# Designing a minibinder against dihydrofolate reductase

This site on a Bacillaceae dihydrofolate reductase mixes hydrophobic side chains with charges of both signs. A binder has to cover the nonpolar surface without stranding a charged group away from water or a partner. Every structure and outcome here comes from computation, with nothing measured.

Target sequence: MIAAIVAMSEGNVIGIHNDLPWHLPQELKYFKQITTGHTIIMGRKTYESIGRPLPNRKNVVVTRQPDYAVEGVTVINNLEEYLNEHKEEVLFVIGGAELFKMAFPYFDTLYITEIHHHFEGDTFFPEFNRNEWIIKSRSEEQIDEKSKIKFTYFVYKKLLTS

Starting binder, 68 residues: GVARALEYIEQALAADDDEVIYIFLLIYRELGREMTPEEARRMAAIYDRYRGDPERLKRELERLLFGQ

The starting binder has no reliably predicted position on the target. Each variant is made from the best design so far and compared with it, and all substitutions are in the binder.

1. If the binder takes on E19D+L26F+A40S, its engagement with the target is predicted to be impaired. Helix 2 receives a shorter acid and an aromatic ring, and helix 3 a hydroxyl. Neither design can be placed with confidence, so contacts cannot explain the difference. The starting design stays.

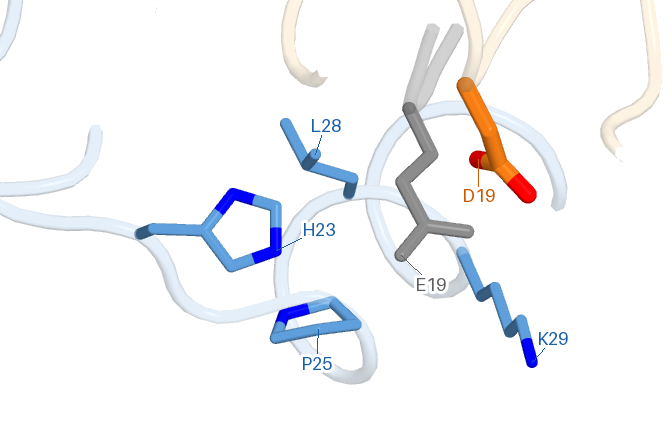
E19D, with the old side chain in gray, the new one in orange, and target His23, Pro25, Leu28 and Lys29 in blue. Dashes in these pictures mark polar contacts in a single prediction; the text follows the consensus of the predictions, so the two can differ.

2. With I21P+L25R+Y47H+L64F, the binder is predicted to bind more tightly. A defined pose appears, in which Pro21 of helix 2 rests against target Ile50 and binder Arg25 forms a salt bridge with target Asp19. Binder His47 and Phe64 make no consistent contact. The nonpolar fit and the charge pair are the likelier causes, though neither is isolated. All four substitutions are carried forward.

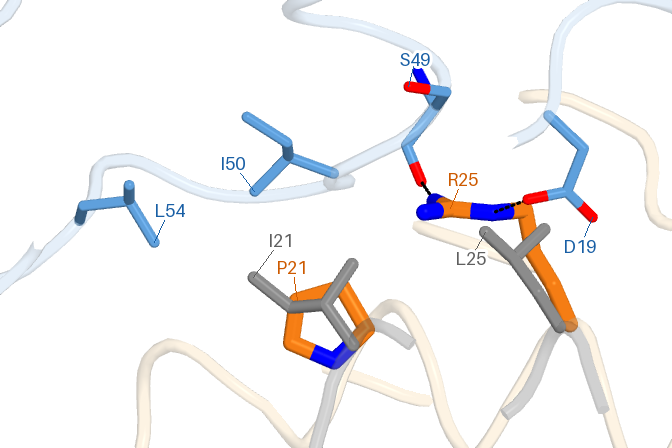
L25R and I21P with target Asp19, Ser49, Ile50 and Leu54.

3. Once E19Q+Y22M+D48Y is made, the predicted interaction is severely undermined. Beforehand, binder Glu19 hydrogen-bonds to target His23, and binder Asp48 pairs with target Arg52. Binder Tyr22 lies among target Leu20, Trp22, His23 and Leu28, hydrogen-bonding to the tryptophan's backbone. Removing both acids and that ring leaves no dependable pose, and the variant is dropped.

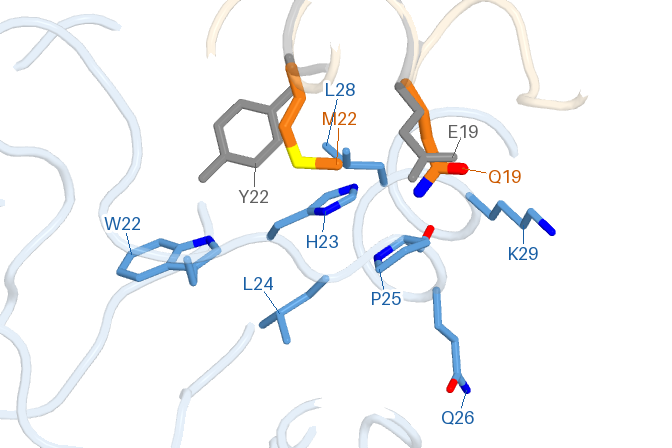
E19Q and Y22M laid onto the earlier design's pose, with target Trp22, His23, Pro25 and Leu28.

4. If the binder takes on D17M+I23S+A40I+R51D, its engagement is expected to be greatly impaired. Its position becomes uncertain. Binder Asp17, in the loop before helix 2, touches target Pro55 and forms a salt bridge with target Arg52, which methionine cannot do. Removing binder Arg51 from beside that same arginine should ease repulsion, but does not rescue the set, which is discarded.

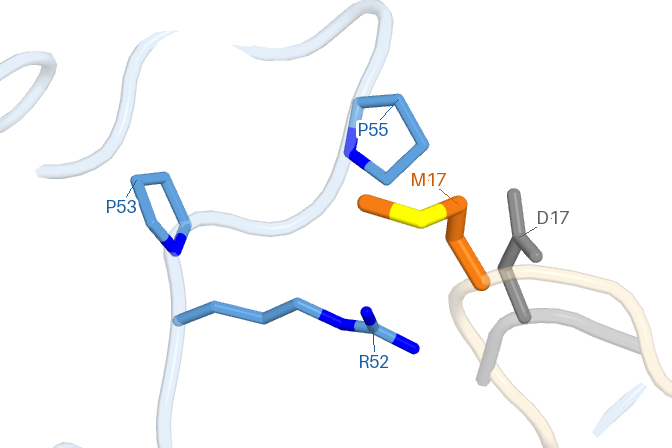
D17M with target Arg52, Pro53 and Pro55.

5. With D16W+Y22T+A40S, the binder is predicted to bind far more loosely. No clear pose remains. Tryptophan cannot replace the salt bridge from binder Asp16 to target Lys32, and threonine lacks the reach of binder Tyr22. Either loss may matter, and nothing is kept.

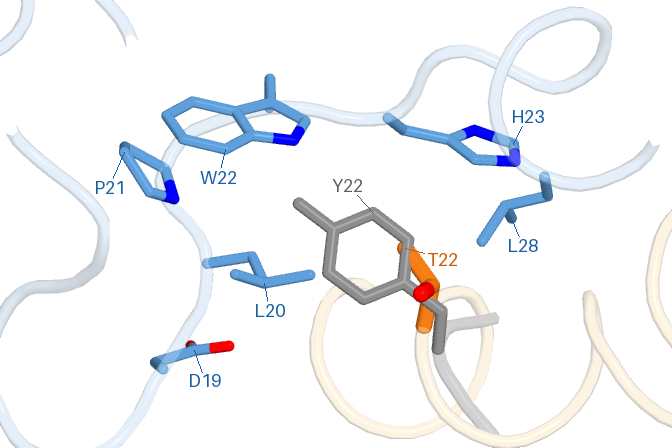
Y22T with target Leu20, Trp22, His23 and Leu28.

6. Once E7A+D18E+Y22E+L26R is made, the modelled interaction is badly undermined. Before the change, binder Asp18 pairs with target Arg57 beside target Phe31 and Lys32, and binder Leu26 leans on target His23. A longer acid at 18 may fit poorly, as may charges where binder Tyr22 and Leu26 supply packing. The variant cannot be placed reliably and is dropped.

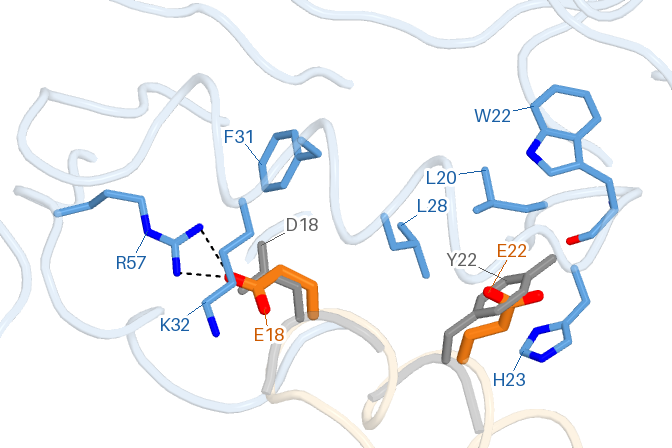
D18E and Y22E with target Leu20, Trp22, His23, Leu28, Phe31, Lys32 and Arg57.

7. If the binder takes on D17P+E34R+A40M, its engagement is predicted to be enhanced. Binder Pro17 gives up the salt bridge to target Arg52 but stays against target Pro55. Binder Met40 reaches target Ile50, whereas alanine only skims the neighbouring residues. Binder Arg34 grazes target His17, and binder Asp18 loses contact with target Phe31. A stiffer loop and new hydrophobic packing may outweigh the losses. All three substitutions are carried forward.

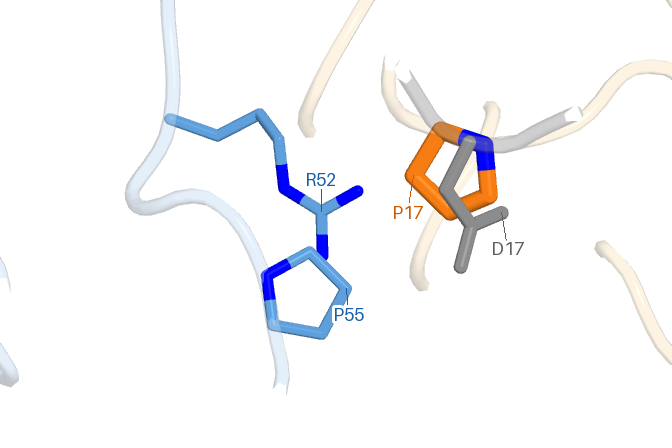
D17P with target Arg52 and Pro55.

8. With I9V+Y22V+L26M, the binder is predicted to bind about as well as the best design so far. Binder Tyr22, by now against target Leu20 and Leu28, gives way to a valine that meets target His23. Binder Met26 keeps leucine's contact with that histidine, and position 9 stays off the interface. The aromatic ring therefore seems dispensable here. The variant is not adopted.

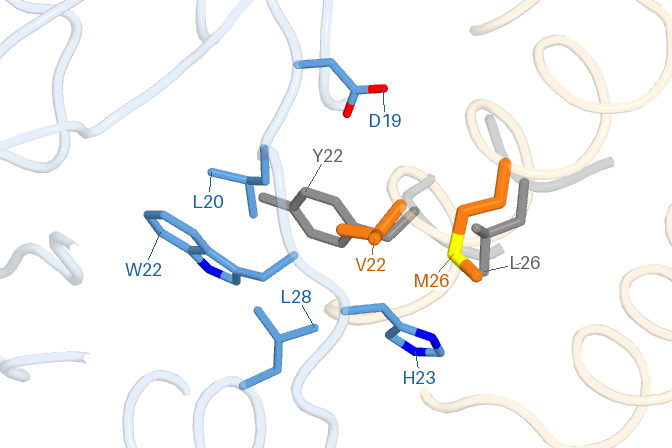
Y22V and L26M with target Leu20, Trp22, His23 and Leu28.

9. Once D18P+P21L+L26R is made, the computed interaction is severely undermined. Proline at 18 cannot pair with target Arg57, leucine at 21 adds bulk beside target Ile50, and arginine at 26 brings a charge to the contact with target His23. Any of these could explain why the pose is no longer defined. None is kept.

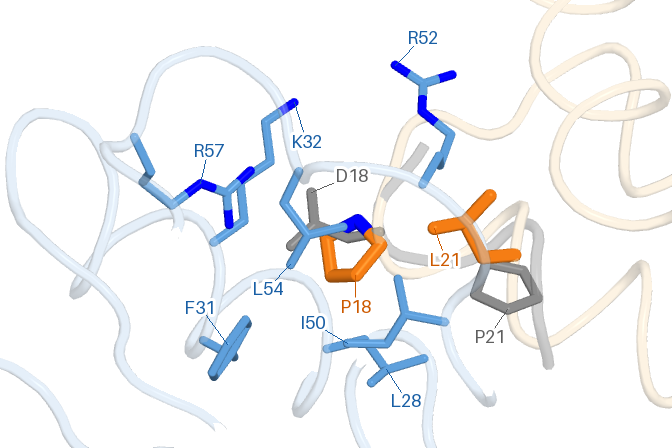
D18P and P21L with target Lys32, Ile50, Leu54 and Arg57.

10. If the binder takes on P17D+P21I+E39N+M40A, its engagement is expected to be greatly impaired. Binder Pro21 and Met40, both in contact with target Ile50, are replaced, and no convincing pose results. Binder Asp17 and Ala40 support a pose in variant 2, and Glu39 has no lasting contact, so suspicion falls mainly on the branched isoleucine at 21. The variant is discarded.

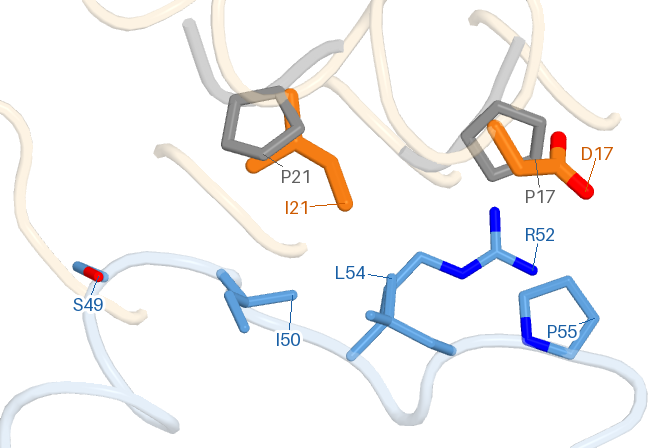
P17D and P21I with target Ile50, Arg52, Leu54 and Pro55.

11. With V2K+V20A+Y22V, the binder is predicted to bind far more tightly. Binder Val22 again trades target Leu20 and Leu28 for His23, binder Ala20 brushes target Arg52, and Lys2 stays clear of the interface. Around target Arg52, binder Pro17 and Asp48 gain packing and binder His47 gains a hydrogen bond, while binder Asp16 loses its packing against target Lys32. Since Y22V also appears in the neutral variant 8, it is unlikely to explain the gain alone. The smaller residue at 20 may let the binder settle around the arginine. All three substitutions are carried forward.

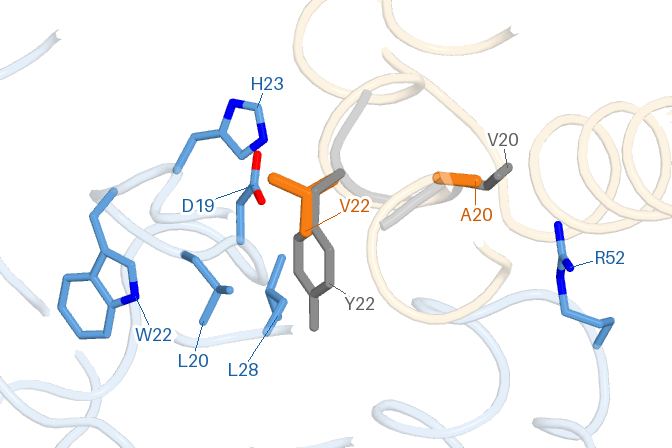
Y22V and V20A with target Leu20, His23, Leu28 and Arg52.

12. Once D18K+R29L+A44R is made, the predicted interaction is severely undermined. Lysine reverses the charge facing target Arg57, and leucine removes the salt bridge from binder Arg29 to target Asp19. Binder Ala44, close against target Gly51 and Arg52, becomes large and positive. Repulsion and crowding plausibly explain the lack of a reliable pose. The variant is dropped.

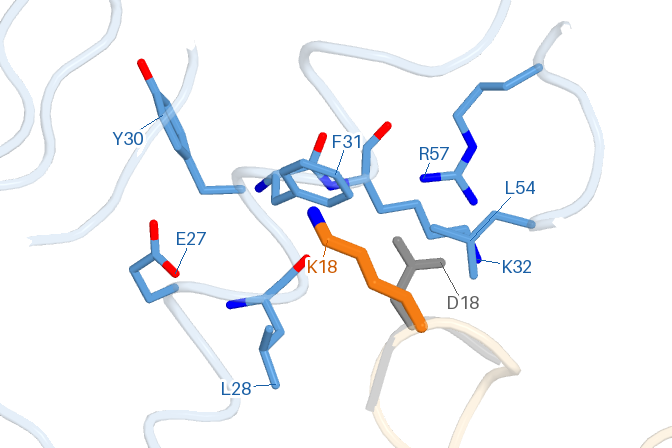
D18K laid onto the earlier design's pose, with target Phe31, Lys32, Leu54 and Arg57.

13. If the binder takes on E19T+L26Q+P37N, its engagement is predicted to be greatly impaired. Binder Glu19 hydrogen-bonds to target His23 and lies along target Pro25 and Leu28, whereas the shorter threonine only grazes that leucine. Position 26 also loses hold of the histidine. Binder Asn37 adds a hydrogen bond to target Glu48 and binder His47 gains packing with target Arg52, but binder Met40 leaves target Ser49. The losses around target His23 probably dominate, and nothing is kept.

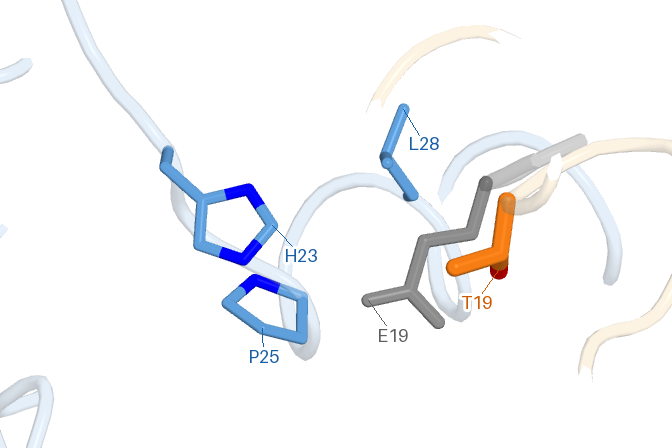
E19T with target His23, Pro25 and Leu28.

14. With P17I+D18Y+R41M, the binder is expected to bind far more loosely. Binder Ile17 keeps proline's partners, and binder Met41 settles against target Gly51. Binder Tyr18 adds contact with target Phe31 but offers target Arg57 a hydrogen bond in place of a salt bridge. Binder Asp16 loses its salt bridge to target Lys32, and binder Leu26 and Met40 part from target His23 and Ile50, respectively. The bulky ring may displace the binder. The variant is discarded.

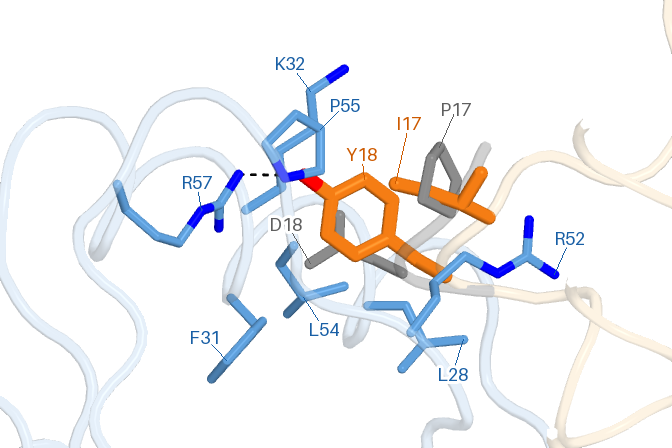
D18Y and P17I with target Phe31, Lys32, Arg52, Leu54, Pro55 and Arg57.

15. Once D16T+R25K+P37R is made, the modelled interaction is badly undermined. Binder Thr16 cannot form the salt bridge to target Lys32. Binder Lys25 still pairs with target Asp19, but its hydrogen bond moves from the backbone of target Ser49 to that of Asn18. Binder Arg37 gains a salt bridge to target Glu48, and binder His47 presses against target Arg52. However, binder Asp18 leaves target Leu54, and binder Glu19 loses target Pro25 and its hydrogen bond to target His23. This suggests a loosened loop, and the variant is dropped.

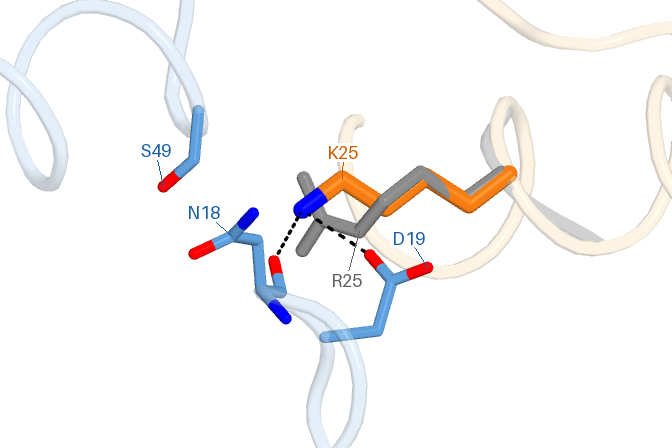
R25K with target Asn18, Asp19 and Ser49.

16. If the binder takes on Q11M+P17D+P21I, its engagement is predicted to be greatly impaired. Binder Gln11 only skims target His23 and Lys146, whereas the prolines sit against target Arg52, Pro55 and Ile50. As in variant 10, the pose becomes uncertain, which implicates the shared proline substitutions without separating them. None is kept.

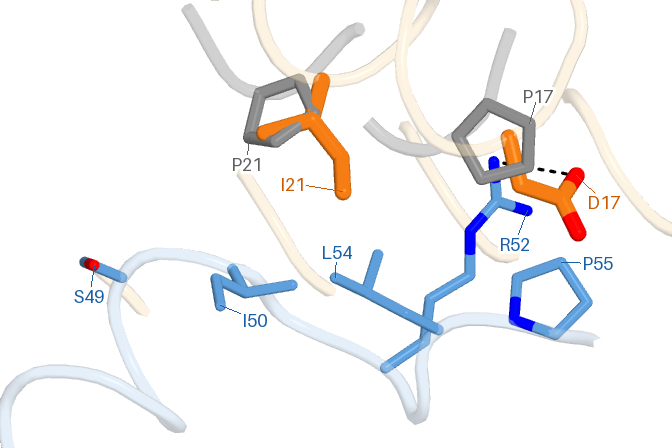
P17D and P21I with target Ser49, Ile50, Arg52 and Pro55.

17. With R41Q+H47Y+D48E, the binder is predicted to bind far more loosely. Position 41 still just brushes target Gly51, and the changes centre on target Arg52. Binder Tyr47 lacks histidine's hydrogen bond to it, binder Glu48 keeps the salt bridge without the packing, and binder Pro17 loses contact with it. Fit around this arginine appears to matter as well as charge. The variant is not adopted.

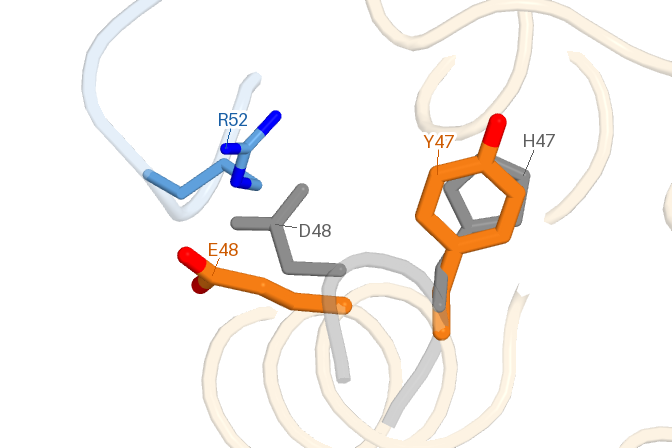
D48E and H47Y with target Arg52.

The best design overall is variant 11, which combines the substitutions of variants 2, 7 and 11. It has a confidently modelled interface and is predicted to bind far better than the start.

Final sequence: GKARALEYIEQALAADPDEAPVIFRLIYRELGRRMTPEEMRRMAAIHDRYRGDPERLKRELERFLFGQ

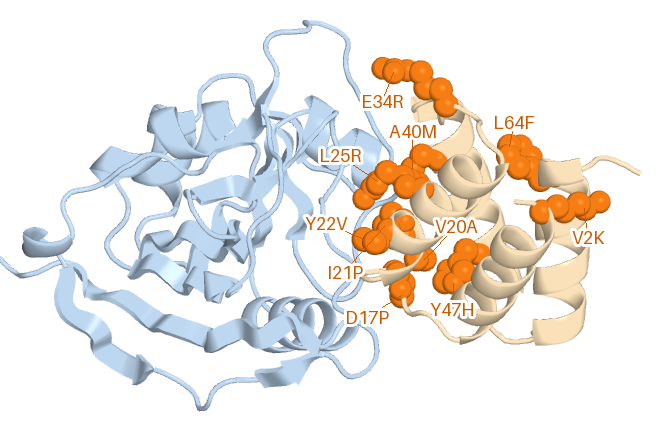
The final complex, with the target in pale blue, the binder in pale orange, and side chains that differ from the start as orange spheres.

Because substitutions always come in groups, preferences at single positions are inferences. The predictions favor acids at binder positions 16 and 18, facing target Lys32 and Arg57, and arginines at 25 and 29, facing target Asp19. Around target Arg52 they favor a close fit from binder Pro17, Ala44, His47 and Asp48, with a small residue at 20.

For packing, they favor a compact Pro21 and a longer Met40 on the binder against target Ile50, with binder Pro37 beside target Glu48. Target His23 is best met by a hydrogen bond from binder Glu19 and by aliphatic side chains at binder positions 22, 23 and 26.

The predictions disfavor variants that put larger aliphatic residues at 21, replace the acids at 16, 18, 19 or 48, or make 26 polar or charged. Keeping a charge or adding a salt bridge does not ensure good predicted binding when the surrounding contacts are lost.